# Reading an interface: a minibinder for a DUF5615 protein

The target is a DUF5615 domain-containing protein from a Chloroflexota bacterium, and the starting design is a helical minibinder of 74 residues. All structures and all gains or losses in binding below come from computation, with no experimental check.

Target sequence: MKFLVDENIAGSVTRLLQSQGHDVKVVQQAGLTGADDDTLIQMALEEGRIIVTHDKDFGAILHYPLKQHGGVILLRLHRPTPQNAVKALERVLATVSKDRIMGRVVVVEDARIRVSGERG

Starting design: QSEEFEYMLDSFVLSIEDYIRENGGSVYDEEFLRNAFEYYIREEEEFGFDPSALKEMDEATVARLIANARKRLQ

Modelled complex:
């Protein structure tokens, strides 16, 4: 899979994704620090990347019509330590297929994973 | 308590923490917690979930959710 990882996501999350063979772009490393959310969402959609973030403002992405290539994994954890973020992402990848992530908001909480509703 | 209530409670506690971080306020203030519940409903809509169950929740259940959330945050 292809990912765009927000600058506030722990480096161990990026390393997990890379160790599994995924194509990972990190916002800071790509020179995108300070880019607004609309720009990042558009780039992620154009490149077929799933966004990984702690920022709930990306969770408001339903103001944009997402299609089959966009998607957001929003980590909403009571204690968002690097270890907990890695475990949360592992749970998503183990239990939610790529087709269910594409074009949707996946909210990962401590005890559950929620996938936003189907479009149309 | 049902499993669904516990999941809502977990989410609501996160919303209250966000709301405090953005606005300040006290979990001992009933009006504050009522406003935080409205914030939680808005967050659910923004994430793309149907808020109908929350908007239609009876007052006794809302009061219980608020009481449990306050207890967790004390």
């Amino acid at each position: 899979m292809k990912f765009l990882v927000d600058e506030n996501i722990a480096g161990s999350v990026t390393r997990l994704l890379q160790s599994q063979g995924h194509d990972v772009k990190v916002v800071q490393q790509a020179g995108l620090t300070g880019a607004d959310d609309d720009t990042l969402i558009q780039m992620a959609l154009e490149e077929g990347r799933i966004i990984v973030t702690h920022d709930k403002d990306f969770g408001a992405i339903l103001h944009y019509p997402l299609k089959q290539h966009g998607g957001v994994i929003l980590l909403r954890l009571h204690r968002p330590t690097p270890q907990n973020a890695v475990k949360a992402l592992e749970r998503v990848l183990a239990t939610v297929s790529k087709d269910r992530i594409m074009g949707r908001v996946v909210v990962v909480e401590d005890a559950r994973i929620r996938v936003s509703g189907e479009r149309g | 308590q049902s499993e669904e209530f516990e999941y809502m409670l977990d989410s609501f506690v996160l919303s209250i923490e966000d709301y405090i971080r953005e606005n300040g306020g006290s979990v001992y203030d009933e009006e504050f917690l009522r406003n935080a519940f409205e914030y939680y409903i808005r967050e659910e809509e923004e994430f793309g979930f149907d808020p109908s169950a929350l908007k239609e929740m009876d007052e006794a259940t809302v009061a219980r959710l608020i009481a449990n959330a306050r207890k967790r945050l004390q």

The binder presents its first two helices and the loop that follows them. On helix 1, Y7 rests on target A111 and R112, S11 hydrogen-bonds to target E109 and R112, and D10, V13 and L14 gather around target H78. Binder D18, E22, E43 and E44 form salt bridges with the target's basic K56, R76 and R114. Binder F47 and F49 lie against strands bearing target L74, V107 and V115.

Each mutant is built on the best design so far, called the baseline, and compared with it.

## 1. Y7E, V13S and E22W

Together, these substitutions are predicted to impair binding. E7 gains a salt bridge to target R112 but no longer covers A111. The smaller S13 only grazes target H78, and binder D10 loses its backbone hydrogen bond to that histidine. W22 gives up the salt bridge to target K56 for a glancing contact with D57. One new charge pair apparently cannot repay these losses, and the baseline stays.

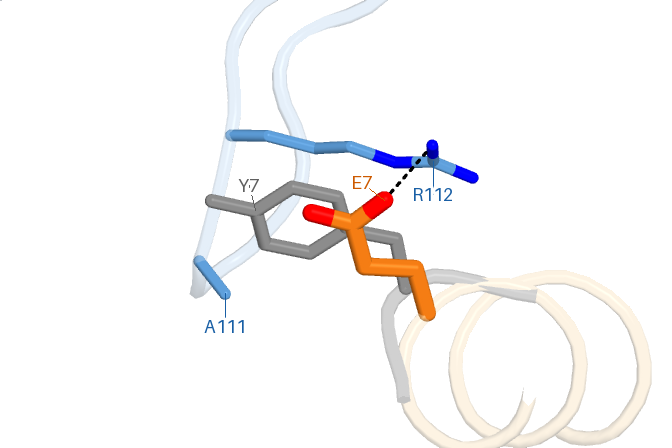
Y7E beside target A111 and R112, with the old side chain in gray, the new one in orange and target residues in blue. Here and below, any dashes link polar atoms that lie close in one sampled model; the discussion ignores those that don't recur across predictions.

## 2. Y7F, S11E and E43I

The modelled interaction gets much weaker, and the mutant has no reliable placement on the target. Y7F removes a hydroxyl, E43I removes a salt bridge to target R76, and S11E puts a negative charge where serine bonded to the acidic target E109. Repulsion there is plausible, but the three effects cannot be separated. None is kept.

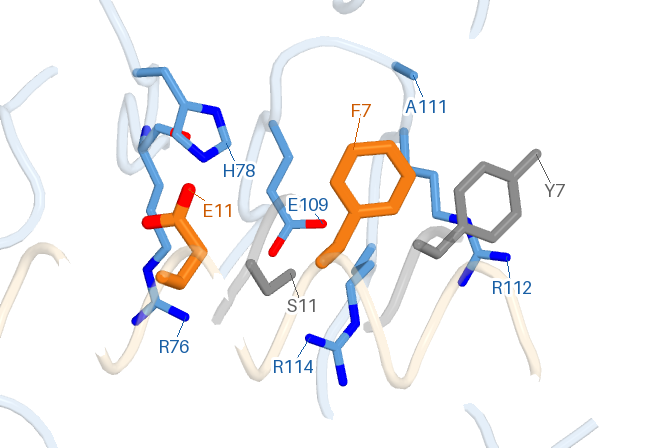
S11E and Y7F with target R76, H78, E109, A111, R112 and R114.

## 3. L14G

This single substitution is expected to hurt badly. Leucine lay against target R76 and H78, and with glycine no convincing complex emerges. Glycine offers no side chain to pack and also tends to destabilize helices, so either effect could be responsible. L14 stays.

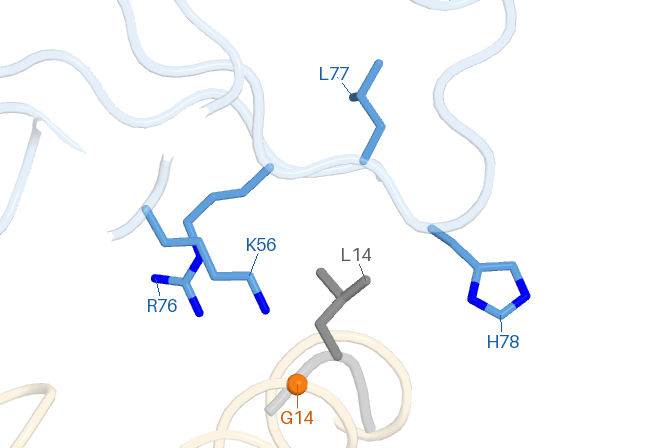
L14G near target K56, R76, L77 and H78.

## 4. F47L

F47L is predicted to improve binding. At the end of helix 2, phenylalanine touched target K56, G59, L74, R76 and V107, whereas leucine keeps only G59 and L74. Nearby, binder E43 now leans on target K56, and binder E46 leaves target A60. These contacts do not explain the gain, though a smaller hydrophobic group may let the helix settle more comfortably. This mutant becomes the baseline.

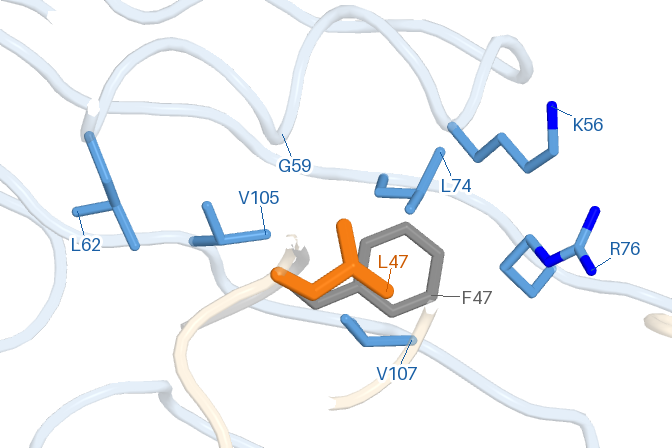
F47L among target K56, G59, L62, L74, R76, V105 and V107.

## 5. F49R

With F49R, the modelled interaction becomes far weaker, and the binder's position is uncertain. The loop phenylalanine covered target V107, R114, V115 and S116. Arginine probably suits this partly hydrophobic patch poorly, and it would bring a positive charge close to target R114. F49 is retained.

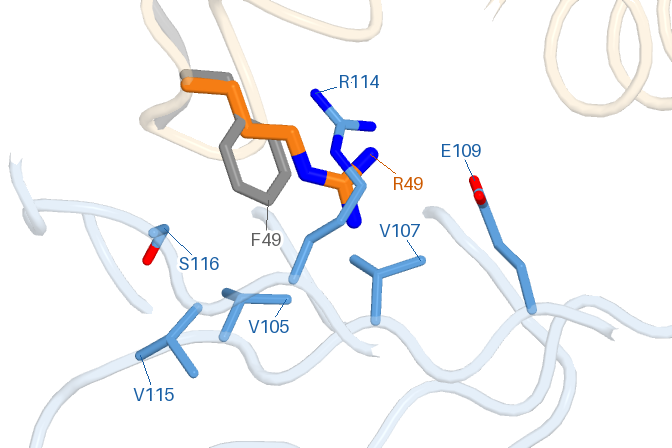
F49R, laid onto the baseline's pose, with target V107, R114, V115 and S116 among the residues drawn.

## 6. L14Y and E43T

The pair is expected to help. Y14 keeps leucine's contacts with target R76 and H78 and extends to L77, while T43 rests on target K56 as glutamate did. Binder S15 and E17 gain hydrogen bonds to target R76 and H78, respectively, although the salt bridges of binder D18 and E22 disappear. A broad ring may fit this loop well, but neither substitution is tested alone. Both enter the baseline.

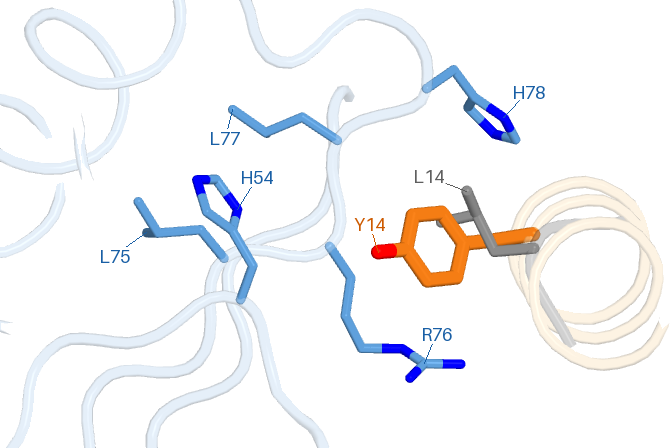
L14Y against target H54, L75, R76, L77 and H78.

## 7. D29S and T61S

Predicted binding is essentially unchanged. Binder position 29 lies in a loop and position 61 in helix 4, and neither makes lasting contact with the target before or after. The baseline stays.

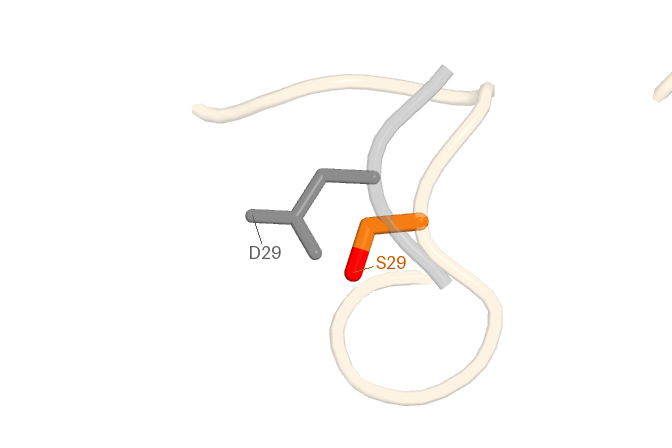
D29S, with no target residue close enough to draw.

## 8. Y14E, T43E and F49I

This combination is predicted to impair binding severely, leaving no dependable pose. It removes both the ring on target R76, L77 and H78 and the ring on the patch around V107, while restoring glutamate at binder position 43. Losing two packing surfaces is a likely cause, though the share of each is unknown. The mutant is dropped.

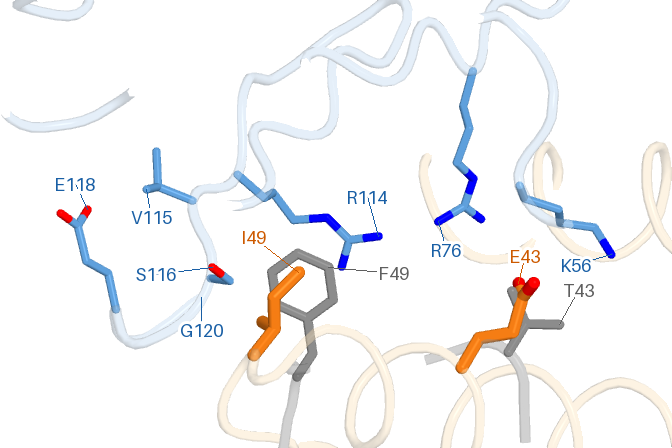
F49I and T43E with target residues including K56, R76, R114, V115 and S116.

## 9. I66L

I66L is expected neither to help nor to hurt. It exchanges similar hydrophobic side chains in helix 4, and neither engages the target steadily. I66 remains.

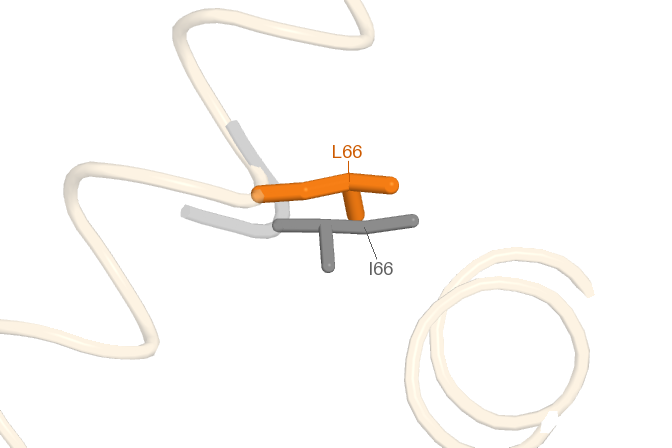
I66L, with no target residue near enough to show.

## 10. V13Q, E17Q and F49D

Here the modelled interaction weakens sharply. Q13 and Q17 preserve their predecessors' contacts with target H78. D49 forms salt bridges with target R114 and R119 but abandons the packing on V107, V115 and S116. Binder L47 picks up target R76 and V107 while losing a backbone hydrogen bond to S116.

Position 49 is the main suspect. Read alongside F49R, the result suggests that neither charge can replace the ring's nonpolar surface. The baseline is unchanged.

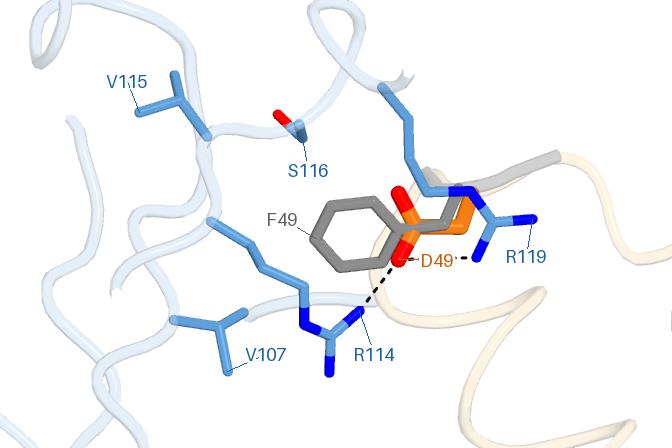
F49D with target V107, R114, V115, S116 and R119.

## 11. E46F

The modelled interaction stays about as strong. On helix 2, glutamate only brushed target K56 and L62, whereas phenylalanine lies against both and reaches H63. Binder D18 and E22 form salt bridges with target K56, while binder L47 loses its backbone bond to target S116. The extra contacts bring no net predicted gain, so E46 stays.

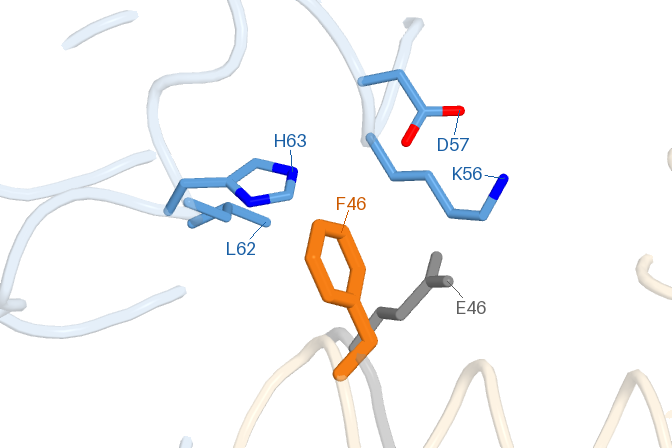
E46F beside target K56, D57, L62 and H63.

## 12. E44Q

Binding is predicted to be greatly impaired, and the complex can no longer be placed with confidence. E44, on helix 2, formed a salt bridge with target R114. Glutamine has nearly the same size and shape but is neutral, which points to the charge as the important feature. E44 is kept.

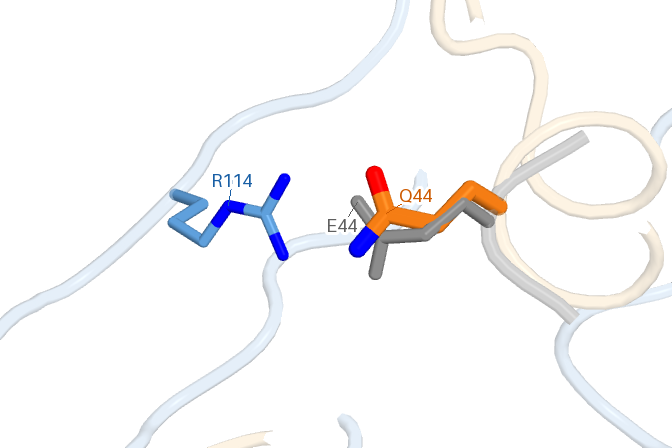
E44Q, laid onto the baseline's pose, opposite target R114.

## 13. Y14W, T43E and L47S

These three are expected to hurt considerably. W14 still meets target R76 and H78 but trades L77 for K56. E43 packs on target K56 as threonine did, and binder D18 gains a salt bridge to that lysine. S47 loses the contact with target L74 and the backbone bond to S116, only skimming V105 and S116. Serine may be too small and polar for this hydrophobic spot, though the bulkier tryptophan could also contribute. None is carried forward.

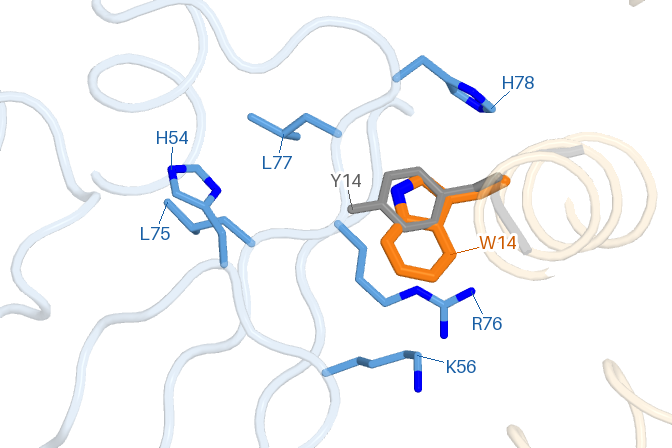
Y14W with target H54, K56, L75, R76, L77 and H78.

## 14. E17K, E22K and V62I

The modelled interaction gets stronger. K17 keeps a hydrogen bond to target H78 and adds packing against it. E22 had no stable partner in the baseline, but K22 forms salt bridges with target D55 and D57. Binder position 62, in helix 4, stays clear of the target.

There are apparent costs: K22 sits near the positive target K56, binder D18 approaches the negative target D55, and binder L47 loses its backbone bond to target S116. The new lysine contacts plausibly outweigh them, although no substitution is isolated. All three join the baseline.

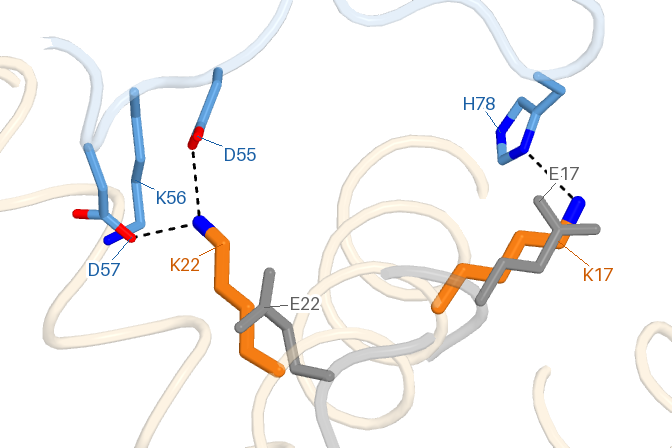
E22K and E17K with target D55, K56, D57 and H78.

## 15. E46F

On the present baseline, E46F is predicted to impair binding heavily, and no credible pose is found. Binder E46 now makes a salt bridge with target K56 and packs on L62, despite lying near the acidic D57. In mutant 11 it had no such bridge to lose, which may explain why the same substitution was tolerated there. A residue's value can depend on the rest of the design. E46 stays.

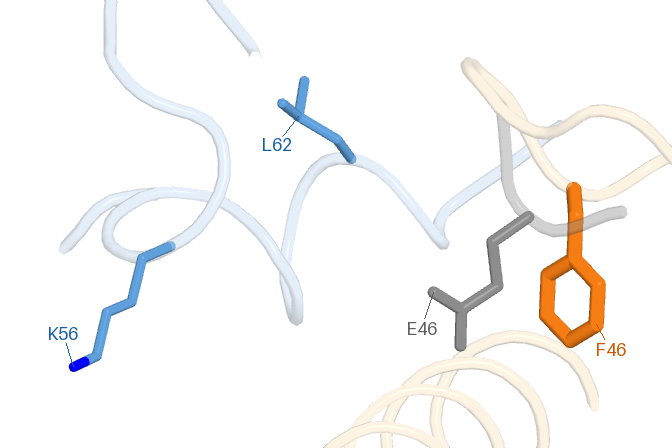
E46F next to target K56 and L62.

## 16. L47I

No appreciable change in binding is expected. Isoleucine keeps leucine's contact with target L74 and adds V105 and V107. Either medium-sized aliphatic side chain seems to suit the site, and the baseline keeps leucine.

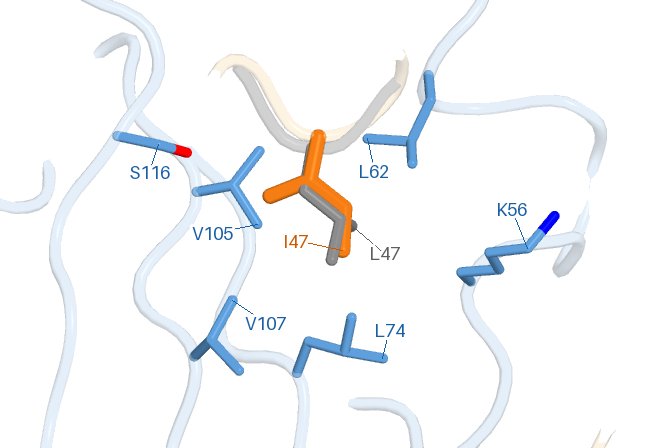
L47I among target K56, L62, L74, V105, V107 and S116.

## 17. E46Y and G48S

A far weaker interaction is modelled, with the binder's placement unresolved. Tyrosine removes the charge that paired with target K56, echoing mutant 15. G48 only just touched target S116 and G117, and serine might crowd them or restrict the binder's loop. Either substitution could be responsible, and neither is adopted.

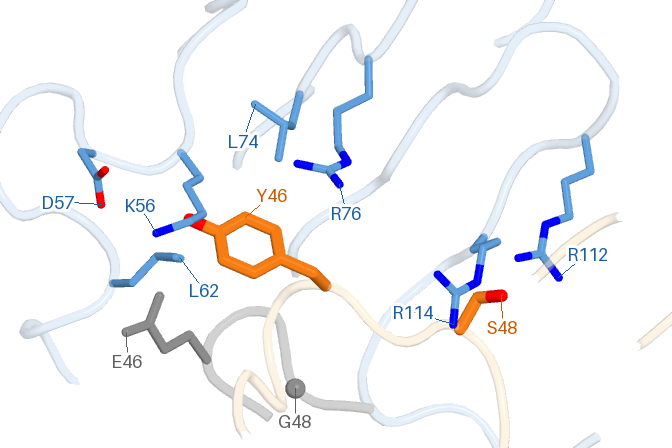
E46Y and G48S, laid onto the baseline's pose, with target residues including K56, D57, L62 and L74.

## What this target wants

The best design is mutant 14, which carries L14Y, E17K, E22K, E43T, F47L and V62I. It is predicted to bind far better than the starting design, and its interface is modelled with confidence.

Final design: QSEEFEYMLDSFVYSIKDYIRKNGGSVYDEEFLRNAFEYYIRTEEELGFDPSALKEMDEATIARLIANARKRLQ

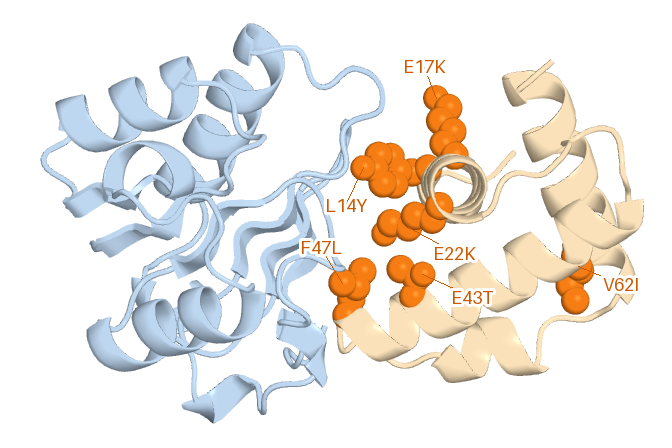
The final complex, with the target in pale blue, the binder in pale orange and side chains that differ from the start as orange spheres.

The predictions favor three packing positions on the binder: tyrosine at 14 against target R76, L77 and H78, leucine or isoleucine at 47 on target L74, and phenylalanine at 49 over target V107 and V115. They also favor matched charges, with binder E44 facing target R114 and, in the final context, binder E46 facing target K56. Lysines at binder 17 and 22, meeting target H78 and the D55/D57 pair, are supported as part of a group, as is T43. Binder Y7, S11 and V13 appear worth keeping, though they are changed only in combinations.

The predictions argue against glycine at binder position 14, a charge at 49, neutralizing E44, or placing a ring at 46 once its salt bridge has formed. Conservative changes away from the interface offer little on their own, and added contacts do not necessarily strengthen predicted binding.